# Designing a minibinder against the type VI secretion tube protein Hcp

A cysteine, the first of an adjacent pair at the end of a helix, marks this site on Hcp, the tube protein of the type VI secretion system in Gammaproteobacteria. Beside the helix lie a short loop and a stretch of strand surface.

Target sequence: MSIFMNYEGIKGESSDQGHQDWIDIDSWQFGVERKMTSNSSTQGDRESSNAEISALRVTKKMDSATNKLFLESCCGKGKKVILHLTKTGSGSGTDVYMQYTLENALISSYTVGGIANDTDRPTEIIIISFTAIESRYTPYNDDGAAASPDAVGFDTAKNIKNSL

Starting binder, a helical protein of 74 residues: SDRRLRRRARRELRRLVRRLRRNGLTDDAQAQRLLALFAFLAQFEPRFVQEVQGEMQEFQRERFEELREERRQQ

Folding the sequences together gives this model.
Amino acid sequence: MSIFMNYEGIKGESSDQGHQDWIDIDSWQFGVERKMTSNSSTQGDRESSNAEISALRVTKKMDSATNKLFLESCCGKGKKVILHLTKTGSGSGTDVYMQYTLENALISSYTVGGIANDTDRPTEIIIISFTAIESRYTPYNDDGAAASPDAVGFDTAKNIKNSL
Amino acid sequence: SDRRLRRRARRELRRLVRRLRRNGLTDDAQAQRLLALFAFLAQFEPRFVQEVQGEMQEFQRERFEELREERRQQ
């Protein structure tokens, strides 16, 4: 699995076909949590509070995007961020099976660290807050062809579940 | 290695961060200087760097709440 990030206006070093100049990402994590504060004395009426979606945590090696991401963490005003999760495709390239799109993304934490044994470039840990997220999953058939994608979104600013 | 140079760099970094909070980033020279100060201090003054990062994180959280409020009013 390869992970690529497009941070609006910030070029990375990826040379993957279809992800030229995207940022190579080592790891990603976010989650959905509902605050279950009820010591429910009533069975079956437990209703969670509004869902809270955590910020996106990514890790990457220091690269050509580092300086602009640092500046974004200092004084950014909100940008669009796209994360691609990819697999080795059945053909000649990589298949994007998951796309996350973040609206009004701001870097709320930027941490860099390194060890003076110099075999790898420093690791950066970046926490990205956002006001909305879309999740778009693309299944792939046994023949490797992409099937119809499925997408769902959530507005984290209003804490509103999307109900269809 | 120079204590005097590091003290000057720390003071300048805090001044630049406060200016960015007020005025935003308006000048490429300020951006380059800020990056140079941060890179220099990260090697020698990790606790100070952590303090400045904490201040920046607080500023970004305030900015994020402004964006959330704007979206709620739409």
């Amino acid at each position: 699995m390869s992970i690529f990030m497009n941070y609006e206006g910030i070029k990375g070093e990826s040379s993957d076909q279809g992800h030229q100049d995207w940022i190579d990402i080592d790891s990603w994590q976010f989650g959905v949590e509902r605050k279950m504060t009820s010591n429910s004395s009533t069975q079956g009426d437990r209703e969670s509070s509004n869902a809270e979606i955590s910020a996106l945590r990514v890790t990457k090696k220091m690269d050509s995007a580092t300086n602009k991401l640092f500046l974004e963490s200092c004084c950014g005003k909100g940008k669009k961020v796209i994360l691609h999760l990819t697999k080795t495709g059945s053909g000649s390239g990589t298949d994007v099976y998951m796309q996350y799109t973040l609206e009004n993304a701001l870097i709320s934490s930027y941490t860099v660290g390194g060890i003076a044994n110099d075999t790898d470039r420093p690791t950066e840990i970046i926490i990205i807050s956002f006001t909305a997220i879309e999740s778009r999953y693309t299944p792939y058939n046994d023949d490797g062809a992409a099937a119809s994608p499925d997408a769902v979104g959530f507005d984290t600013a209003k804490n509103i579940k999307n109900s269809l | 290695s120079d204590r005097r140079l590091r003290r000057r760099a720390r003071r300048e970094l805090r001044r630049l961060v406060r200016r960015l909070r007020r005025n935003g980033l308006t000048d490429d020279a300020q951006a380059q200087r800020l990056l140079a100060l941060f890179a220099f201090l990260a090697q020698f003054e990790p606790r100070f760097v952590q303090e400045v990062q904490g201040e920046m994180q607080e500023f970004q959280r305030e900015r994020f709440e402004e964006l959330r409020e704007e979206r709620r009013q739409q």

All structures here are computed, and every effect on binding is a prediction drawn from the modelled interface rather than a measurement.

At the start, the binder's Leu25 and second helix (Leu34, Leu35, Phe38) cover the target helix around Phe70, Leu71, Cys74 and Cys75. Its third helix runs from that cysteine pair across the target's Leu106 to Asp155 and Ala157. Each step mutates the running best and is compared with it.

## The third helix and the strand surface

Step 1. Engineered into the starting design, the Q57D+F64M mutations are predicted to tighten binding to the target. Binder position 57 only grazes the target, near Ser108 and Ser109, before and after. Met64 keeps the contacts Phe64 makes with the target's Leu106, Ser129 and Phe130, but gives up Thr131. The binder's Arg68 gains hydrogen bonds to Thr156 and the Phe130 backbone, and its Arg63 switches from the backbone of Gly76 to that of Lys77. A flexible methionine may let the helix settle more closely, though the credit cannot be divided. This becomes the running best.

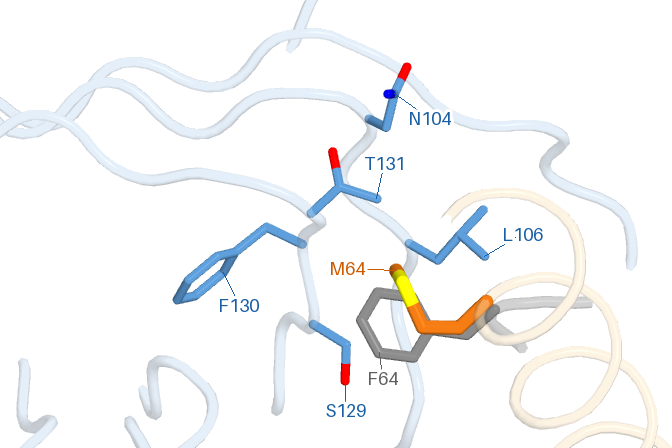
F64M beside the target's Leu106, Ser129, Phe130 and Thr131, with the old side chain gray, the new one orange and target residues blue. The close-ups each come from a single predicted structure, whose polar contacts are dashed; only those that persist from model to model count as bonds in the text.

Step 2. It is through F59Y+L67F that the binder is modified, and its predicted affinity holds about steady. On the third helix, Tyr59 retains little of the contact Phe59 has with the target's Cys74. Phe67 covers Asn104 and Leu106 as leucine does and also reaches the target loop at Lys77 and Gly78, while the binder's Arg63 loses its hold on Lys77 and Leu106. Gains and losses may cancel. The running best stays.

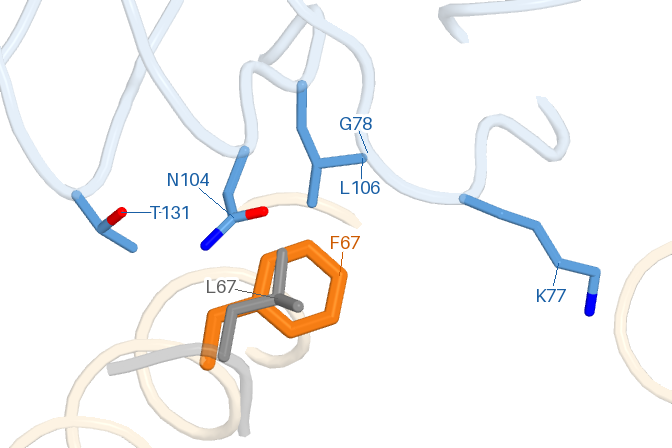
L67F with the target's Lys77, Gly78, Asn104 and Leu106.

Step 3. With G24Q+R68N, the modelled hold of the binder on the target loosens sharply. The variant cannot be placed reliably, so only the old contacts offer clues. Gly24, in a binder loop, just brushes the target's Lys77, whereas Arg68 hydrogen-bonds to Thr156 and the Phe130 backbone and rests on Ala157. Asparagine is probably too short to do the same, but replacing glycine could also strain the loop. Neither mutation is kept.

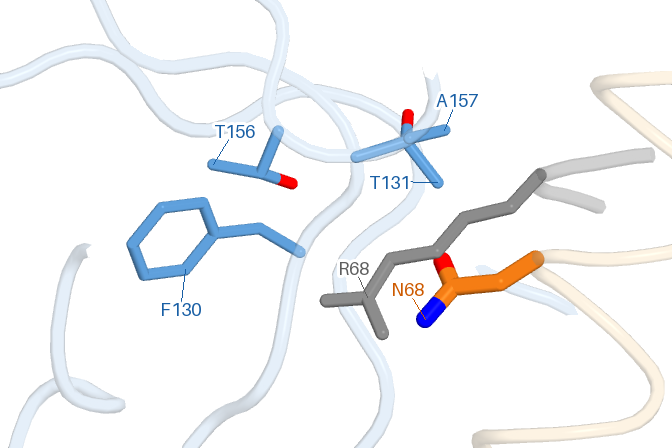
R68N near the target's Phe130, Thr156 and Ala157.

Step 4. Built into the running best, M64E+R71K is predicted to loosen binding greatly. No trustworthy complex emerges. Glutamate would put a charge where the binder's Met64 lies against the target's Leu106, a likely costly place to shed water. Lysine keeps the charge of Arg71 but lacks its broad guanidinium group, which forms a salt bridge with the target's Asp155. Either could be responsible, and both are dropped.

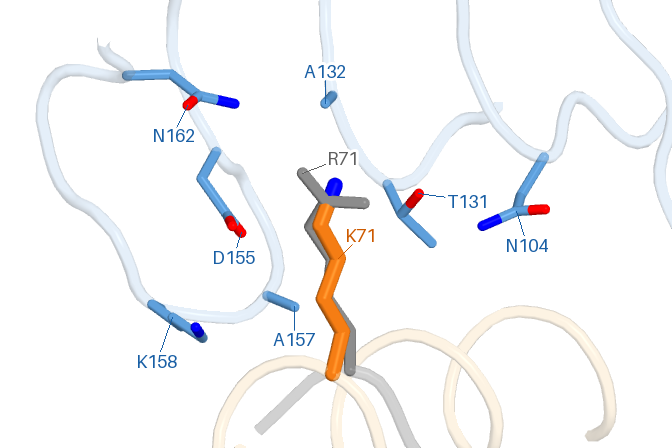
R71K near the target's Asp155 and Ala157, with the variant laid onto the earlier design's pose.

Step 5. The binder is modified through L67Q+R71Q, and its computed affinity falls steeply. Its position on the target becomes uncertain. Gln67 puts a polar amide in place of the leucine covering the target's Asn104 and Leu106, and neutral Gln71 cannot form the salt bridge to Asp155. Losing hydrophobic cover and a charge pair together plausibly explains the fall. The running best is unchanged.

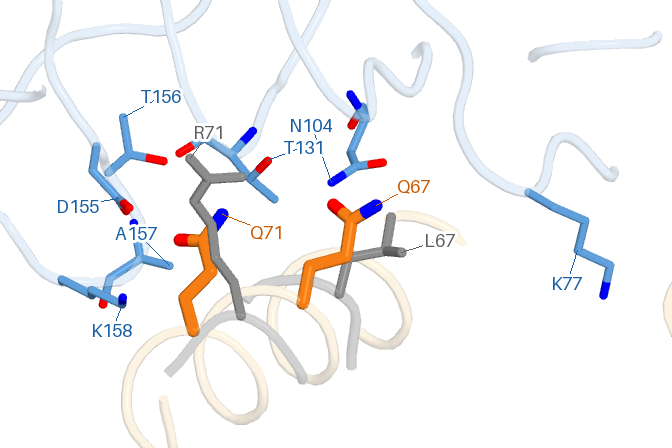
L67Q+R71Q near the target's Asn104, Asp155 and Ala157, with the variant superposed on the earlier pose.

## Around the cysteine pair

Step 6. With R21Q+Q60Y, the binder's predicted hold is essentially unchanged. On the first helix, Gln21 lies against the target's Cys75, and the backbone hydrogen bond to Lys77 passes from binder position 21 to Arg22. On the third, Tyr60 leaves the target's Glu72 and Ser73 to lie on Leu106 and Ser108 and hydrogen-bond to Ser129. The binder's Asp28 gains a salt bridge to Lys68, but its Phe38 leaves Phe70 and its Arg68 loses the bond to Phe130. This looks like an even trade, and it is not carried forward.

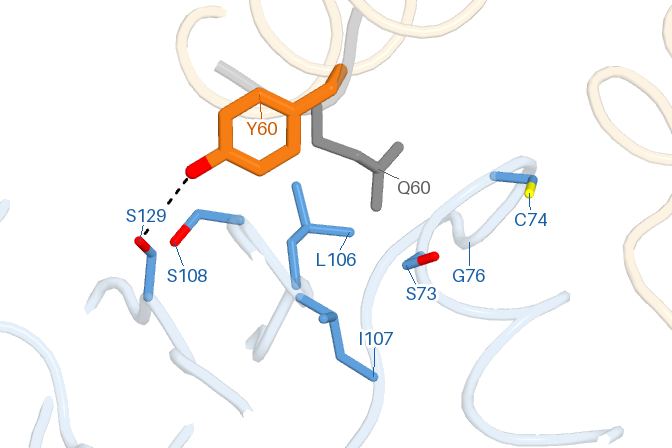
Q60Y with the target's Ser73, Leu106, Ser108 and Ser129.

Step 7. Engineered into the running best, the M56R+E58Q mutations are predicted to tighten binding greatly. Both lie on the third helix. Met56 touches the target's Phe70 and Cys74, while Arg56 lies along Ser73 and Cys74. Position 58 has no lasting target contact in either form. The binder's first helix engages further, with Arg21 hydrogen-bonding to the Cys74 backbone and touching Cys75, and Arg22 making a backbone bond to Lys77. Its Ala31 meanwhile leaves Leu71, and its Gln60 leaves Glu72 and Ser73.

Arginine may suit this spot because its long stem can cover the cysteine while its tip stays among polar groups. The removal of a negative charge at 58 could also contribute. The pair becomes the new running best.

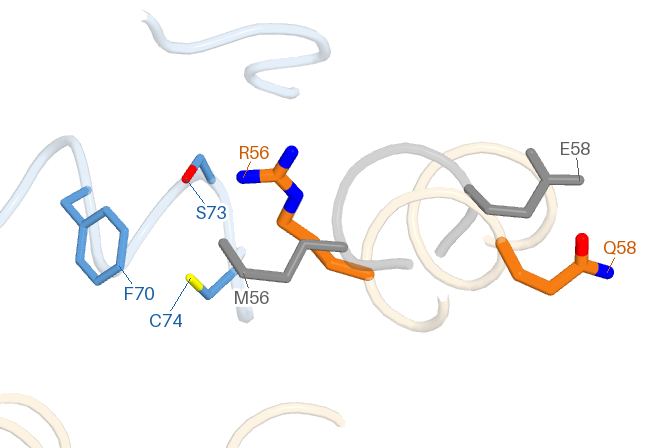
M56R+E58Q with the target's Phe70, Ser73 and Cys74.

Step 8. It is through L34M that the binder is modified, and its expected affinity falls sharply. On the second helix, Leu34 rests on the target's Leu71. Met34 keeps that contact and adds Cys74, and the binder's Arg63 is no longer close to the like charge of Lys77. These apparently harmless changes do not explain the loss. Leu34 stays.

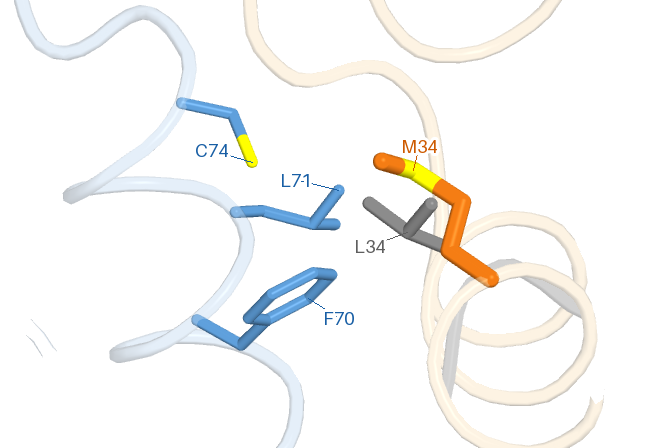
L34M with the target's Phe70, Leu71 and Cys74, the old binder laid onto the new pose.

## From the Ala157 end back to the target helix

Step 9. With R68I, the modelled hold on the target loosens. The binder's Ile68 still touches the target's Ala157 and adds Ile160, but it cannot make arginine's hydrogen bond to the Phe130 backbone. As the only mutation, it suggests that long polar reach is worth more here than extra hydrophobic contact, which also fits the asparagine result in step 3. Arg68 stays.

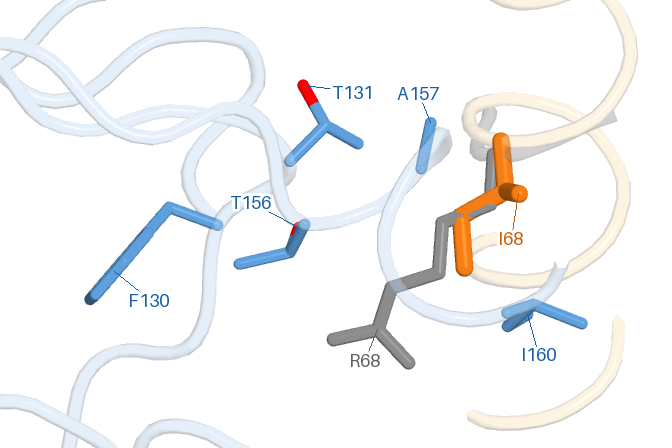
R68I with the target's Phe130, Ala157 and Ile160.

Step 10. Introduced into the running best, L67A+R72S is predicted to weaken binding severely. The model finds no dependable placement. Alanine would leave much of the target's Asn104 and Leu106 uncovered, and serine probably cannot replace the binder's Arg72, which lies on Ala157 and hydrogen-bonds to its backbone. The two truncations cannot be told apart, and neither is kept.

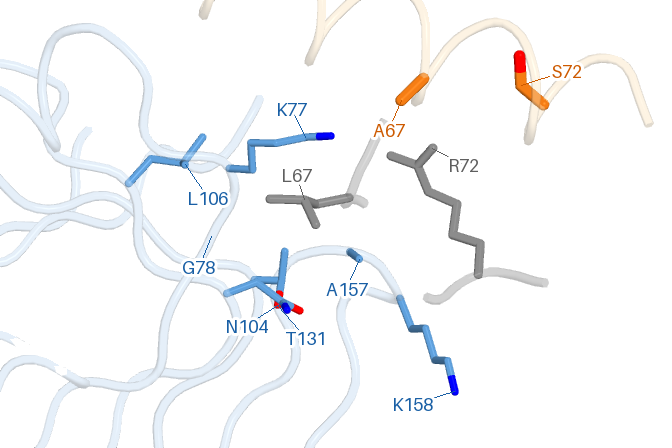
L67A+R72S near the target's Asn104, Leu106 and Ala157, with the variant laid onto the earlier pose.

Step 11. The binder is modified through L35I+M64R, and its predicted affinity drops steeply. The binding mode is again unresolved. The binder's Leu35 sits on the target's Asn67, Phe70 and Leu71, where a beta-branched isoleucine may fit less well. Arg64 would bring a charge onto the Leu106 patch, as glutamate does in step 4. Charge of either sign seems unwelcome there, though neither is tested alone. Both mutations are discarded.

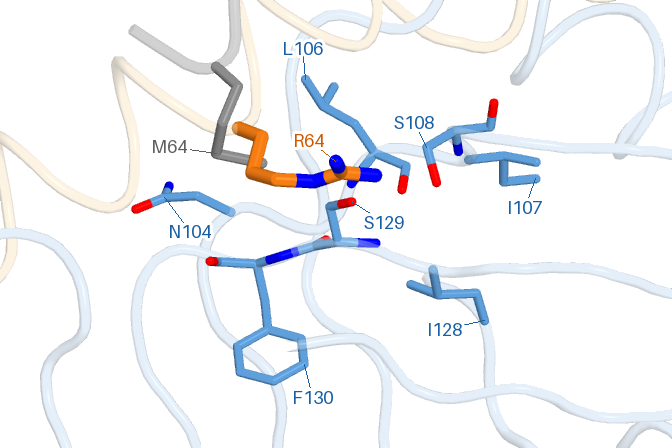
M64R near the target's Leu106, Ser129 and Phe130, with the variant superposed on the earlier pose.

Step 12. With R56Y+R72M, the binder's computed hold loosens. Tyr56 keeps the target's Ser73 and Cys74, adds Cys75 and hydrogen-bonds to the backbones of Glu72 and Gly76. However, the binder's Leu25 and Phe59 both leave Cys75, and its Gln60 loses a bond to the Ser73 backbone. Met72 gives up arginine's hydrogen bond and only skims Ala157 and Lys158. The ring may be displacing its neighbours, or the loss at 72 may dominate. Both arginines stay.

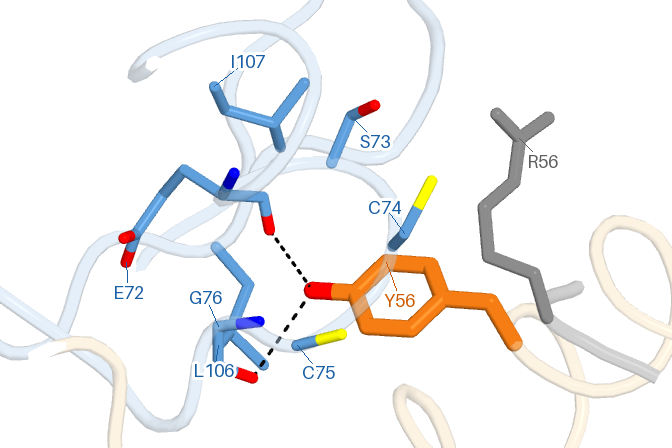
R56Y with the target's Glu72, Ser73, Cys74, Cys75 and Gly76.

Step 13. Engineered into the running best, the M64G mutation is predicted to loosen binding greatly. No convincing complex forms in the model. Glycine removes the whole side chain lying on the target's Leu106, Ser129 and Phe130, and it also tends to destabilize helices. Alongside phenylalanine, methionine and the charged variants, this points to a need for a sizeable nonpolar residue at binder position 64. Met64 stays.

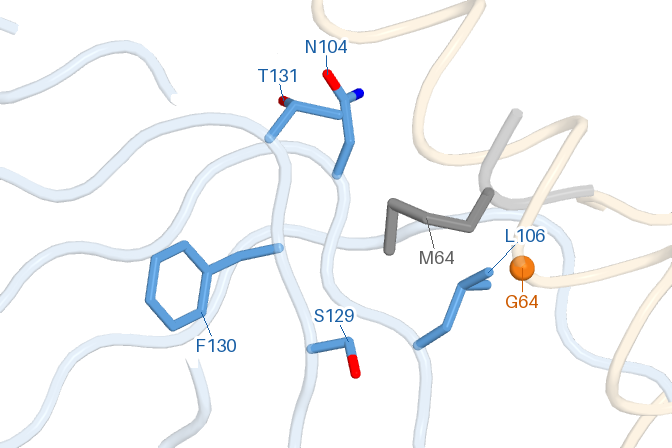
M64G near the target's Leu106, Ser129 and Phe130, with the variant laid onto the earlier pose.

## Phe70 and the Ser73 flank

Step 14. It is through Q53V that the binder is modified, and its predicted affinity rises. On the third helix, Gln53 hardly reaches the target's Phe70, whereas Val53 sits against it. The binder's Phe38 loses contact with Cys74, apparently at little cost. A compact nonpolar side chain likely suits the aromatic ring better than an amide does. This is the new running best.

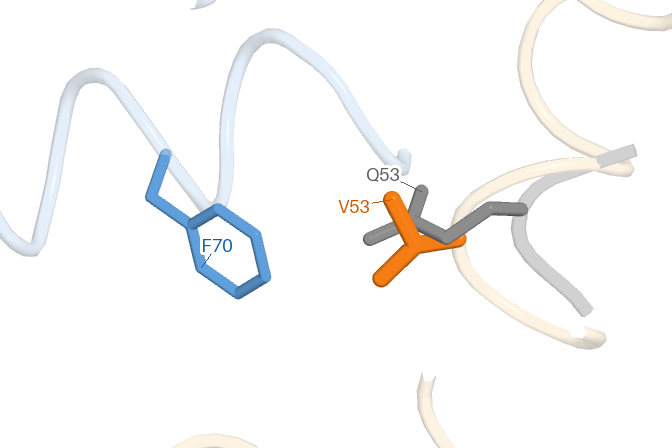
Q53V beside the target's Phe70.

Step 15. With Q60F+L67I, the expected hold on the target loosens sharply. The variant has no reliable position. Phenylalanine cannot make the hydrogen bond from the binder's Gln60 to the target's Ser73 backbone, and isoleucine changes the shape presented to Asn104 and Leu106. Since Tyr60 is tolerated in step 6, in an earlier background, ring size alone is a doubtful explanation. The missing polar group or the branching at 67 may matter more. Neither is kept.

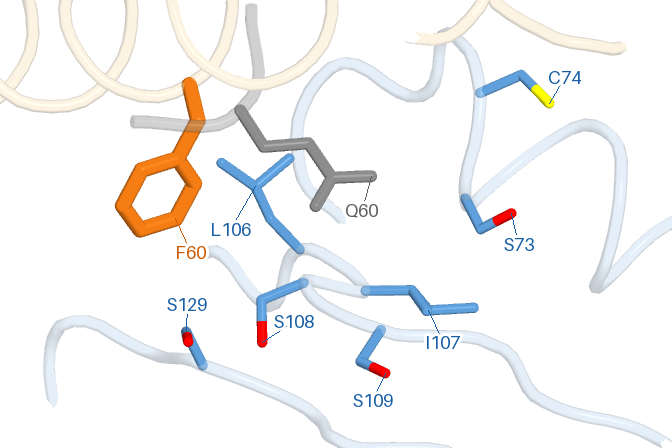
Q60F near the target's Ser73, Leu106 and Ser108.

Step 16. Built into the running best, L35K+Q60M is predicted to loosen binding greatly. The binder's Lys35 keeps contact with the target's Asn67 but loses the hydrophobic Leu71. Met60 touches Ser73 and Leu106 without glutamine's hydrogen bond. The binder's Arg56 also loses its bond to Ser73, and its Arg68 those to Phe130 and Thr156, suggesting a disturbance along the whole third helix. The running best stands.

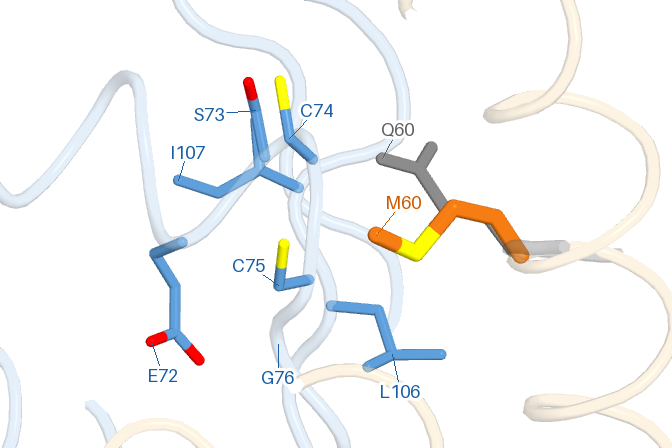
Q60M with the target's Ser73, Cys74 and Leu106.

## The whole interface

The best design is that of step 14, carrying Q53V+M56R+Q57D+E58Q+F64M. Its modelled interface is confident, and it is predicted to bind far better than the start.

Final sequence: SDRRLRRRARRELRRLVRRLRRNGLTDDAQAQRLLALFAFLAQFEPRFVQEVVGERDQFQRERMEELREERRQQ

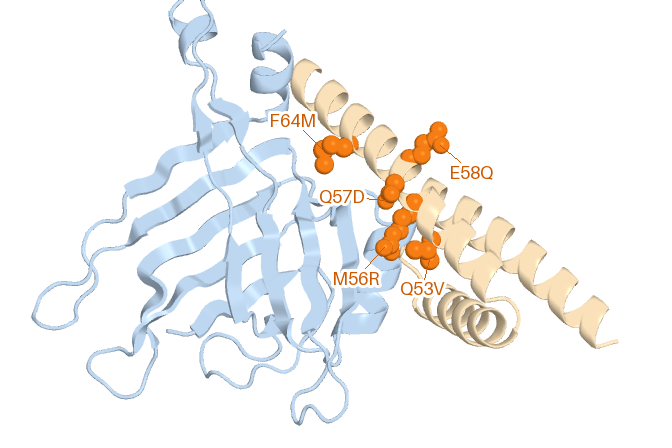
The final complex, with the target pale blue, the binder pale orange and the side chains that differ from the start as orange spheres.

The predictions favor nonpolar cover on two patches of Hcp. On the target helix, the binder's Leu25, Leu34 and Leu35 meet Leu71, while Phe38 and Val53 meet Phe70. On the strands, Met64 and Leu67 cover Leu106. Single mutations support valine over glutamine at 53, leucine over methionine at 34, and methionine over glycine at 64.

Around these patches, the models favor long polar side chains. The binder's Arg21, Arg56, Gln60 and Arg63 hydrogen-bond to the target's Ser73, Cys74 and Lys77, largely through its backbone. At the far end, Arg68 reaches Phe130 and Thr156, Arg71 pairs with Asp155, and Arg72 bonds to Ala157. Of these, only Arg68 is tested alone.

The predictions disfavor charge at binder positions 35 and 64, small or polar residues at 67, purely nonpolar ones at 60, and replacing the arginines at 68, 71 and 72, although most of that evidence comes from paired mutations. Added contacts alone do not ensure better predicted binding, and the favored design fills both hydrophobic patches while keeping the hydrogen bonds around them.